# Designing a minibinder against an HTH domain-containing protein from Kutzneria

Target sequence: MVTQSCPQRGNDMFDAAGLEILTRAECLVLLRTVPLGRIVFTDQAMPAVLPVNFSVWDGSLLIRTGAGSKLVAATRNAVVAFEVDDIDPDTGKGWSVVVVGRSGVVDHPAELAEAEQTAPQTWVGGRDRLIRIAIGSISGRRISEVLPG

Starting binder sequence: SKEEEIERKAREAAKTIKSLREFKRFVVELNLEIAKLFDDFDLNVNLIRENGKLVWEMTVRLSKNVRFILSIDEDDEVSLKIFKR

Co-folded model of the target and the binder:
């Protein structure tokens, strides 16, 4: 029989695998702390995943991509997922966060001008577009060290 | 002021952070502290290329008049730039 002798770390929620379930507030904090994530989208009825730079802006994620990319077309008024994590390879500790929300291209001039102040820097030259993903649902897990009781 | 408190912490961090791991830890800790003190702020981390080096860059806006950028490059060199009106 496994006892419940280990103290809980201020969060009483755990999933079936024993990982700490993060609150929305915790997820939003962590989401801002790293520069890279993975957009998960549908391309011609198939799942696709791409690593991208992103920033958080006005309740949304901002992603920069090339103007003619398939990503622009695939994210026009679509529901996508976005995954972010940071796992320390030395300890195995860290966290993951997933956002699911509706995406679209930032086209309105006033919105574009404001978003550009926060948007990630381009890695590749040339014309690009900003894609906005609304932070609709957000969920996350913490990978914690299990201490001997 | 609360802005001055956060600025002081950033200045101390610029002197004491020696690695990307320490930088990442500070980003999380600072974000939590700012969230307790400010209702409206912005904080983001970006990976950029500057002078041929990869740089992890935390950009923080505390108010319309105060923002700062704390960075660590691939050689573990830290810089802090503070902008006030």
């Amino acid at each position: 029989m496994v006892t419940q002798s280990c103290p809980q770390r201020g969060n009483d929620m755990f999933d079936a695998a024993g990982l700490e379930i993060l609150t929305r507030a915790e997820c939003l904090v962590l989401l801002r702390t790293v520069p890279l994530g993975r957009i998960v989208f549908t391309d011609q009825a198939m799942p696709a995943v791409l690593p991208v730079n992103f920033s958080v802006w006005d309740g949304s994620l901002l992603i920069r991509t090339g103007a003619g990319s398939k990503l622009v077309a695939a994210t026009r008024n679509a529901v996508v997922a976005f995954e972010v994590d940071d796992i320390d390879p030395d300890t195995g500790k860290g966290w993951s966060v997933v956002v699911v929300g509706r995406s679209g291209v930032v086209d309105h001039p006033a919105e574009l001008a404001e978003a550009e102040q926060t948007a990630p820097q381009t890695w590749v030259g040339g014309r690009d577009r900003l894609i906005r993903i609304a932070i609709g649902s957000i969920s996350g897990r913490r990978i914690s060290e299990v201490l001997p009781g | 002021s609360k802005e001055e408190e956060i600025e002081r912490k950033a200045r101390e961090a610029a002197k004491t952070i020696k690695s990307l791991r320490e930088f990442k830890r500070f980003v999380v800790e600072l974000n939590l502290e700012i969230a307790k003190l400010f209702d409206d702020f912005d904080l983001n981390v970006n990976l950029i290329r500057e002078n041929g080096k990869l740089v992890w860059e935390m950009t923080v806006r505390l108010s319309k008049n105060v923002r700062f950028i704390l960075s660590i490059d691939e050689d573990d060199e830290v810089s802090l730039k503070i902008f006030k009106r």

All structures and outcomes below are computed predictions, and none has been tested by experiment.

## 1. Leu32Tyr

Each mutant is built on the template, the best binder so far, which at first is the starting design. Leu32Tyr replaces a leucine in binder helix 2 that rests against target Val29. The substitution leaves the predicted hold on the target about as it was, and the template stays.

Tyrosine keeps the Val29 contact, and binder Leu47 gains one with target Leu36. The larger ring appears to fit without adding much.

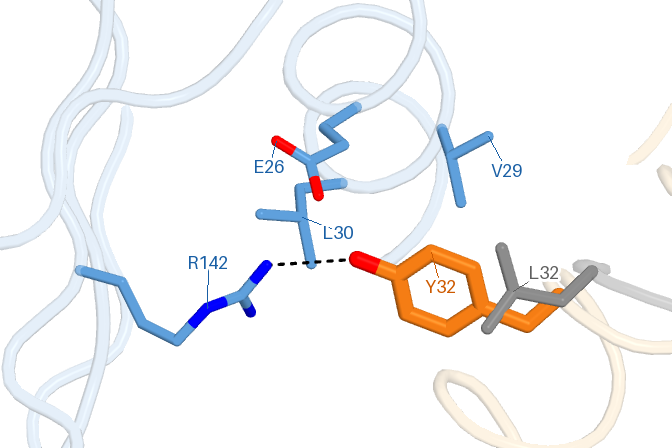
Leu32Tyr near target Glu26, Val29 and Leu30, with the old side chain gray, the new one orange and target residues blue. These views use one predicted model apiece and draw its polar contacts as dashes; the description keeps to bonds found in a majority of the models.

## 2. Asp42Gln/Val45His

Both positions lie in binder strand 1. Asp42 forms a salt bridge with target Arg32, while Val45 makes a backbone-to-backbone hydrogen bond with that arginine and nestles against target Thr33, Val34 and Pro35. This mutant is predicted to be a far worse binder than the template and is dropped.

No reliable bound arrangement emerges. Removing the charge or putting a larger, polar ring in valine's place could each be responsible.

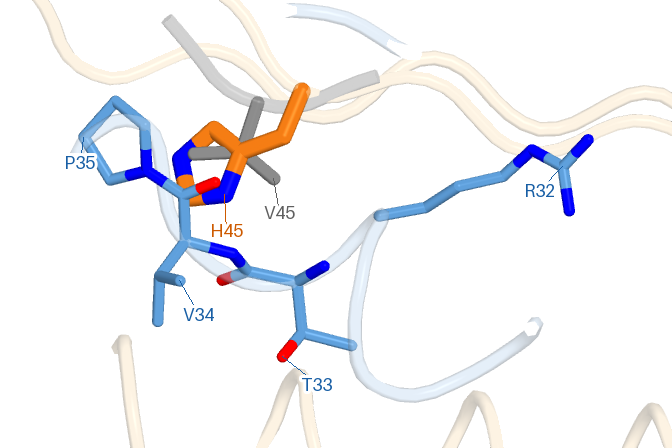
Val45His beside target Arg32, Thr33, Val34 and Pro35.

## 3. Asp42Leu

Here the binder's Asp42, the partner of target Arg32, changes alone. Carrying Asp42Leu, the binder is expected to bind worse than the template, so aspartate stays.

Leucine only grazes target Thr118. The salt bridge disappears, as do the hydrogen bonds from the backbone of binder Leu43 to target Arg32 and from binder Asn46 to target Ser55. In this template, the charge pair probably helps seat the strand.

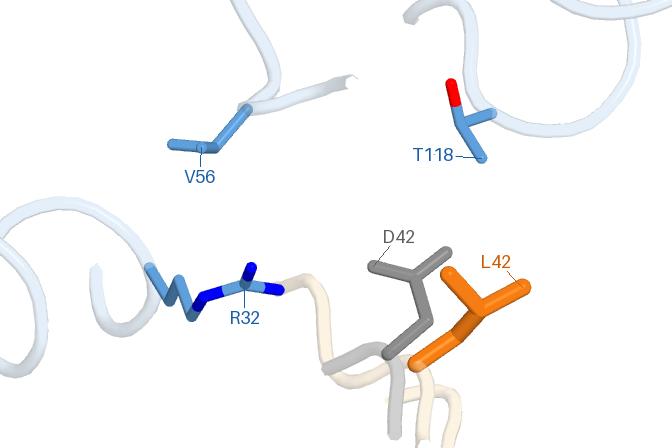
Asp42Leu with target Arg32, Val56 and Thr118.

## 4. Lys24Ile/Asn44Gln

Lys24, in binder helix 2, forms a salt bridge with target Asp86. Asn44, in binder strand 1, lies against target Ser55 and hydrogen-bonds to the backbone of target Val56. Following Lys24Ile/Asn44Gln, predicted binding is far worse than with the template, and the pair is discarded.

The binder cannot be placed with confidence. Isoleucine cannot form the salt bridge, which is a plausible cause, but this mutant does not separate the two substitutions.

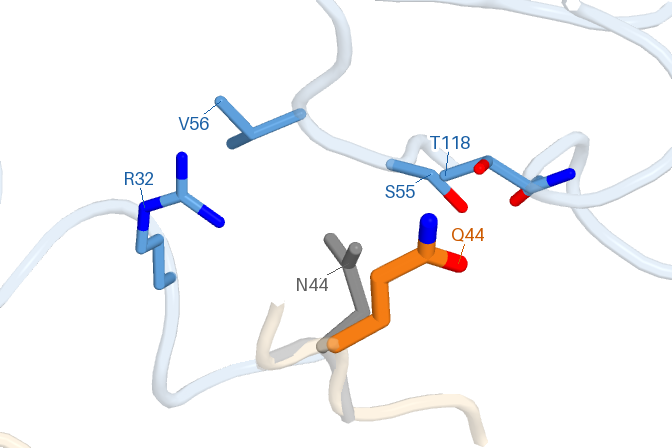
Asn44Gln, laid onto the earlier design's pose, with target Arg32, Ser55, Val56 and Thr118.

## 5. Asn44Ile/Arg49Leu

Two polar residues of binder strand 1 become hydrophobic: Asn44, which meets target Ser55 and Val56, and Arg49, which brushes target Gln121 and Trp123. Together the substitutions severely compromise the predicted affinity, and neither is kept.

The modelled complex is too uncertain to yield contacts. Isoleucine has no side-chain group that could hydrogen-bond to the target backbone, which may matter, although Arg49Leu could also contribute.

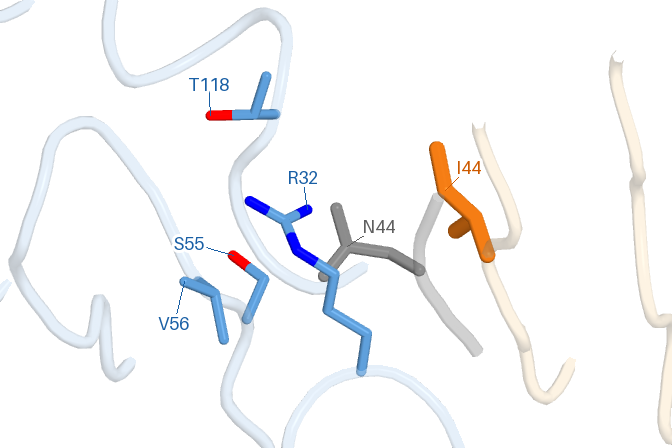
Asn44Ile among target Arg32, Ser55, Val56 and Thr118.

## 6. Arg21Lys/Ile48Ala

Arg21, in binder helix 2, forms salt bridges with target Asp88 and Asp90, and Ile48, in strand 1, leans on target Gln121. Arg21Lys/Ile48Ala leaves the computed grip about the same, and the template is retained.

Lysine pairs with Asp88 only, alanine lightly touches target Gln121 and Trp123, and binder Leu47 picks up target Leu36. A retained positive charge may suffice at position 21, and bulk at 48 seems dispensable.

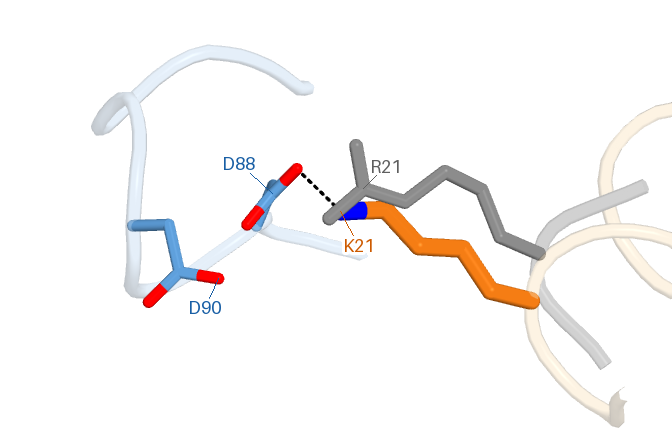
Arg21Lys facing target Asp88 and Asp90.

## 7. Asn44Glu

This substitution puts an acid in place of binder Asn44, the amide that touches target Ser55 and bonds to the Val56 backbone. The mutant is modelled as a far worse binder than the template and is set aside.

No trustworthy placement is found, and this time position 44 alone is responsible. A likely explanation is that an amide donates a hydrogen bond to a backbone carbonyl, whereas a carboxylate cannot and would repel that oxygen.

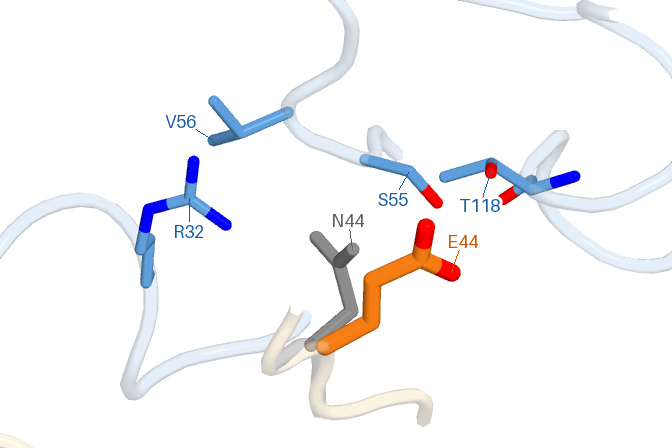
Asn44Glu, laid onto the earlier design's pose, near target Arg32, Ser55, Val56 and Thr118.

## 8. Val45Met

Binder Val45 pairs its backbone with target Arg32 and fits against target Thr33, Val34 and Pro35. Carrying Val45Met, the binder is predicted to bind worse than the template, so valine stays.

Methionine preserves these contacts, but binder Asn46 loses its hydrogen bond to target Ser55, and binder Trp56 comes away from Pro35. The longer side chain may be accommodated at its neighbors' expense.

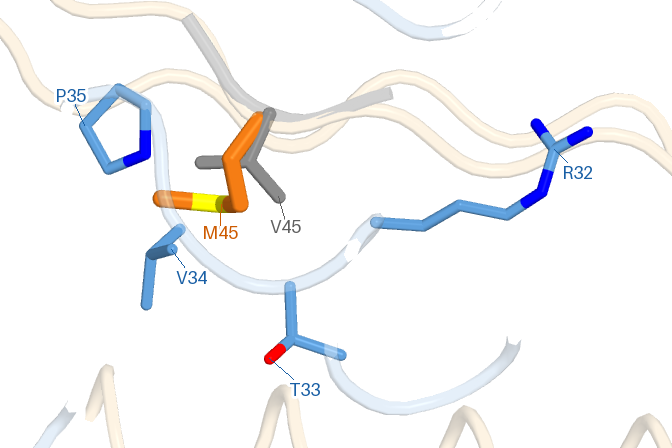
Val45Met against target Arg32, Thr33, Val34 and Pro35.

## 9. Lys24Asn/Trp56Pro

Binder Lys24 pairs with target Asp86, and Trp56, in binder strand 2, lies on target Pro35. Following Lys24Asn/Trp56Pro, the target is expected to be bound far less well than by the template, which is kept.

The binding geometry is unresolved. Asparagine lacks the charge for a salt bridge, and proline both removes an aromatic surface and tends to disrupt strands, so either could be at fault.

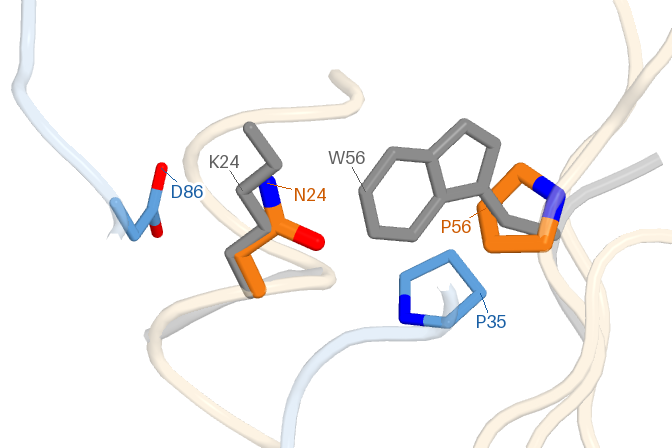
Lys24Asn/Trp56Pro, laid onto the earlier design's pose, with target Pro35 and Asp86.

## 10. Leu43Tyr/Leu47Asp

In binder strand 1, Leu43 hydrogen-bonds through its backbone to target Arg32, and Leu47 sits against target Pro35 and Trp123. Introduced into the binder, Leu43Tyr/Leu47Asp gives a much lower predicted affinity and is not carried forward.

There is no dependable complex to inspect. Placing a charge against proline and tryptophan rings is probably costly, though the tyrosine's share is unknown.

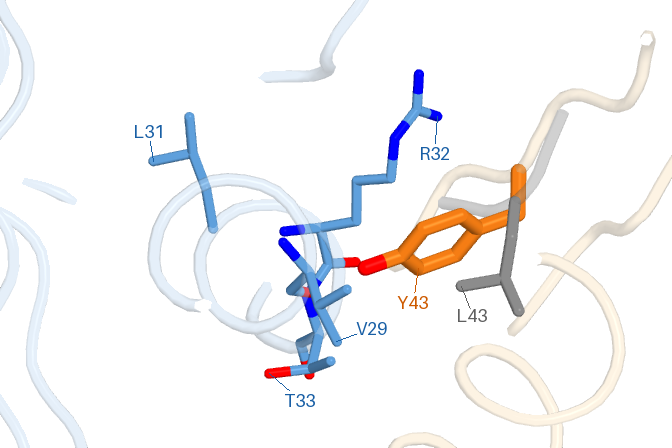
Leu43Tyr, laid onto the earlier design's pose, near target Val29, Leu31, Arg32 and Thr33.

## 11. Val27Arg/Asp42Phe

Val27, in binder helix 2, contacts target Thr33, while binder Asp42 pairs with target Arg32. Val27Arg/Asp42Phe leaves the modelled hold far looser, and the template stands.

The binder finds no convincing position. The pair removes a negative charge and adds a positive one near Arg32 while enlarging both side chains, so repulsion and crowding are both possible causes.

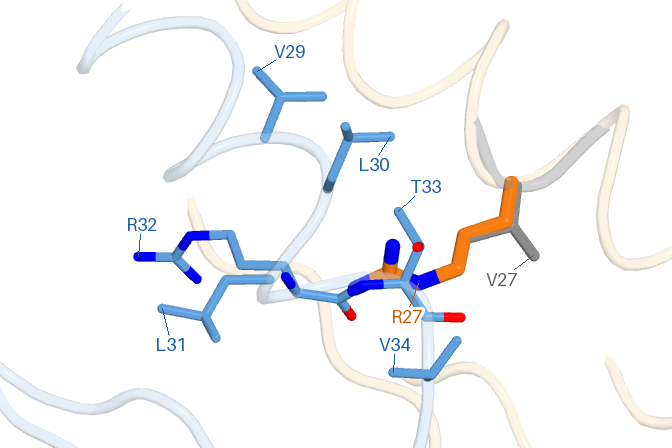
Val27Arg, laid onto the earlier design's pose, beside target residues Val29 through Val34.

## 12. Asn44Gln/Asn46His

Both asparagines of binder strand 1 meet target Ser55: Asn46 hydrogen-bonds to it, and Asn44 rests on it while bonding to the target's Val56 backbone. The mutant is predicted to be a better binder and becomes the new template.

Gln44 keeps the Val56 bond, His46 skims target Pro35, Ser55 and Thr118, and binder Arg21 now also presses against target Asp88. These contacts do not clearly explain the gain. Since glutamine is acceptable here, Lys24Ile becomes the likelier cause of the loss in mutant 4.

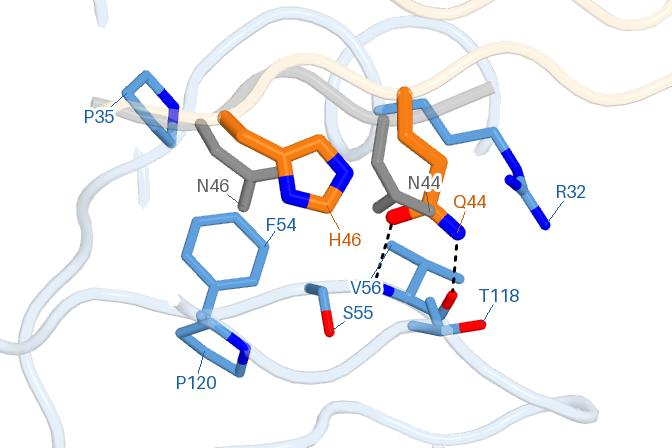
Asn44Gln/Asn46His with target Pro35, Ser55, Val56 and Thr118.

## 13. Asn31Ala

Asn31, in binder helix 2, lies against target Val29 and hydrogen-bonds to its backbone. Carrying Asn31Ala, the binder is computed to bind far better than the template. The substitution joins Asn44Gln/Asn46His in a new template.

Alanine makes only glancing contact with target Val29 and Thr33, so the contacts alone do not account for the result. Alanine favors helices and has no amide to strip of water, and its small size may let the surfaces settle together. An interface hydrogen bond is not always worth keeping.

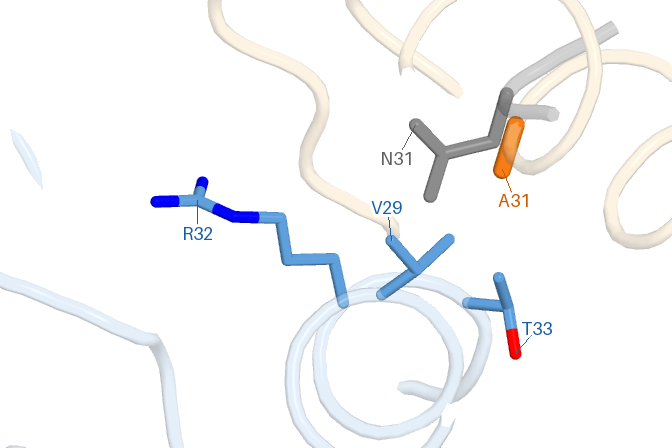
Asn31Ala near target Val29, Arg32 and Thr33.

## 14. Ile48Val/Trp56Tyr

Binder Ile48 contacts target Gln121, and binder Trp56 contacts target Pro35. Following Ile48Val/Trp56Tyr, the target is predicted to be bound about as well as by the template, which does not change.

Both contacts persist, and binder His46 gains a hydrogen bond to target Ser55. Each substitution preserves the side chain's character, branched or aromatic, which probably explains the tolerance.

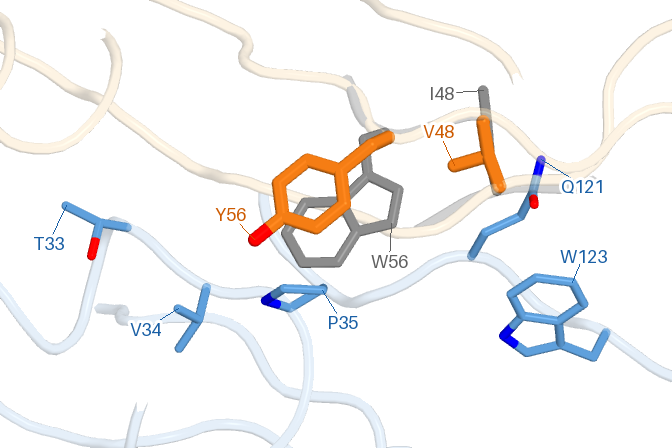
Ile48Val/Trp56Tyr with target Pro35, Gln121 and Trp123.

## 15. Leu47Pro/Ile48Leu

In the current template, Leu47 fits against target Pro35, Leu36 and Trp123, while its neighbor Ile48 meets target Gln121. Introducing Leu47Pro/Ile48Leu sharply reduces the expected affinity, and the pair is rejected.

The binder shifts on the target. Its Pro47 scarcely reaches Pro35, and its Leu48 has no stable partner. Binder Val28 leaves target Thr33, and binder Leu43 loses its bond to target Arg32. Binder Leu32 moves from target Val29 to Glu26 and Leu30, while binder Ala31 settles on Val29. Proline may distort the strand and remove a hydrophobic anchor, though its effect is not isolated.

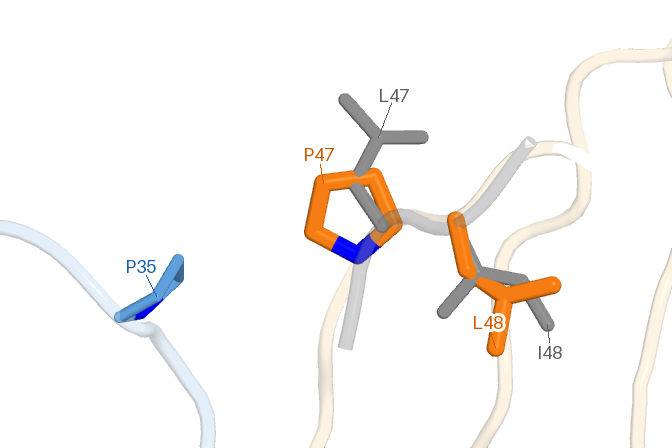
Leu47Pro/Ile48Leu near target Pro35, with the old binder laid onto the new pose.

## 16. Leu43Arg/Val45Trp

Binder Leu43 and Val45 both hydrogen-bond to target Arg32 through their backbones. Leu43 also lies along that arginine, and Val45 against target Thr33, Val34 and Pro35. Leu43Arg/Val45Trp leaves the predicted hold much looser, so the template remains.

No credible docking results. Tryptophan is probably too large for the valine site, in line with the histidine and methionine mutants, and the new arginine may repel Arg32.

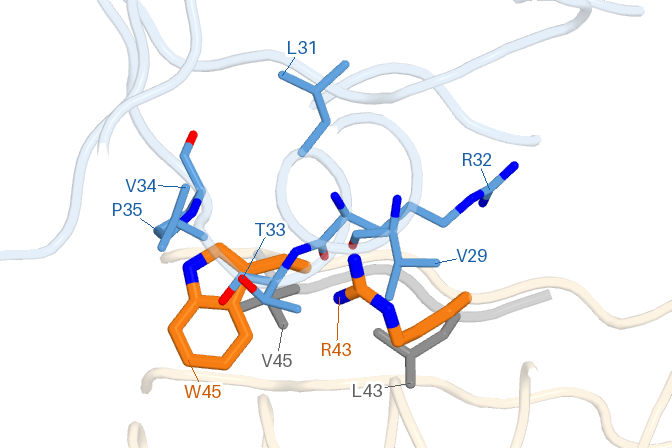
Leu43Arg/Val45Trp, laid onto the earlier design's pose, with target Arg32, Thr33, Val34 and Pro35.

## 17. Arg21Lys/Val27Phe

In binder helix 2, Arg21 pairs with target Asp88 and Asp90, and Val27 touches target Thr33. This mutant is predicted to be a far worse binder than the template and is dropped.

Lysine keeps the salt bridges, and phenylalanine still meets Thr33. However, binder Val28 loses contact with target Leu30, and binder Val45 loses its backbone bond to target Arg32. Because Arg21Lys is tolerated in mutant 6, the likelier cause is the bulky ring wedging the surfaces apart.

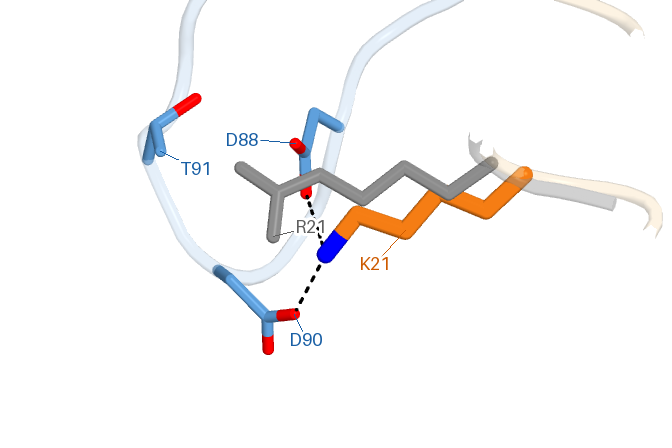
Arg21Lys with target Asp88, Asp90 and Thr91.

## 18. Leu43Pro/Leu54Asp

Binder Leu43 lies along target Arg32 and bonds to it through the backbone, while Leu54, in binder strand 2, touches target Trp123. Carrying Leu43Pro/Leu54Asp, the binder is expected to bind much like the template, and the pair is not adopted.

Pro43 retains the hydrogen bond, presumably through its carbonyl, since proline has no backbone NH. Asp54 makes no lasting target contact. Neither leucine side chain seems essential.

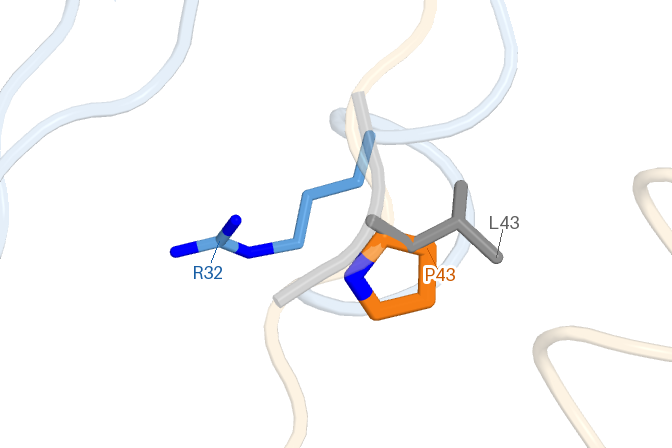
Leu43Pro beside target Arg32.

## 19. Phe41Tyr/Gln44Asn

Phe41, in a binder loop, has no consistent contact with the target. Binder Gln44, bonded to the backbone of target Val56, returns to asparagine. Following Phe41Tyr/Gln44Asn, the target is predicted to be bound better, and this mutant becomes the template.

Tyr41 lightly touches target Val29 and Arg32. Asn44 keeps the Val56 bond and again rests on target Ser55, while binder Val28 loses target Leu30. Either the shorter amide's fit or the added hydroxyl could supply the gain.

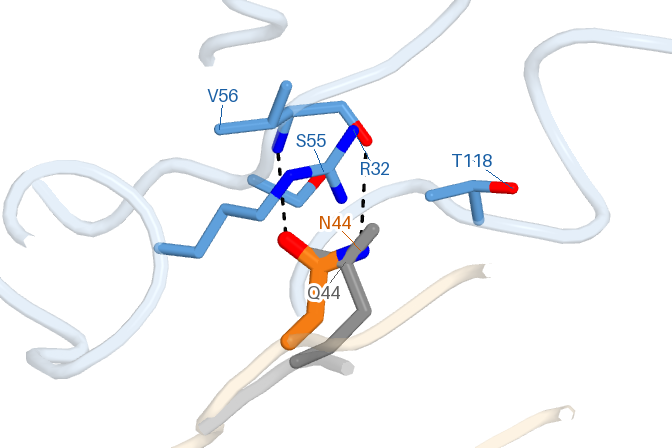
Gln44Asn among target Arg32, Ser55, Val56 and Thr118.

## The best design and what the target favors

The best design is mutant 19, which differs from the start by Asn31Ala/Phe41Tyr/Asn46His. It is predicted to bind far better than the starting binder, with a confidently modelled interface.

Final sequence: SKEEEIERKAREAAKTIKSLREFKRFVVELALEIAKLFDDYDLNVHLIRENGKLVWEMTVRLSKNVRFILSIDEDDEVSLKIFKR

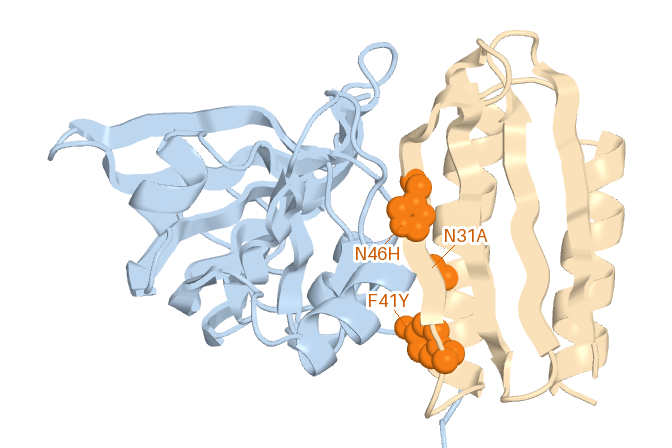
The whole final complex, with the target pale blue, the binder pale orange and side chains that differ from the start as orange spheres.

The predictions favor a binder whose strand 1 hydrogen-bonds through its backbone to the target, with positions 43 and 45 engaging target Arg32 and position 49 engaging target Gln121. Along this strand they favor an amide at 44 for the target's Val56 backbone, a compact valine at 45 against target Thr33 to Pro35, and a hydrophobic leucine at 47 against target Pro35 and Trp123. Aspartate is preferred at binder position 42, although its salt bridge is not among the final contacts. Binder Tyr41 and His46 each arrive in a favorable pair, so their separate value is unknown.

On binder helix 2, the predictions favor positive charges at 21 and 24 facing target Asp86, Asp88 and Asp90, modest hydrophobic residues at 27 and 28 against target Thr33, and, most clearly, alanine over asparagine at 31. Leucine or tyrosine serves at binder position 32, and an aromatic ring at 56 in strand 2 suits target Pro35. Binder side chains 43, 48 and 54 allow some latitude.

Single substitutions argue against an acid at binder position 44, a longer side chain at 45 and leucine at 42. With less certainty, because the evidence comes from pairs, the predictions also disfavor bulk at 27, loss of the charge at 24, an acid at 47, and proline at 47 or 56.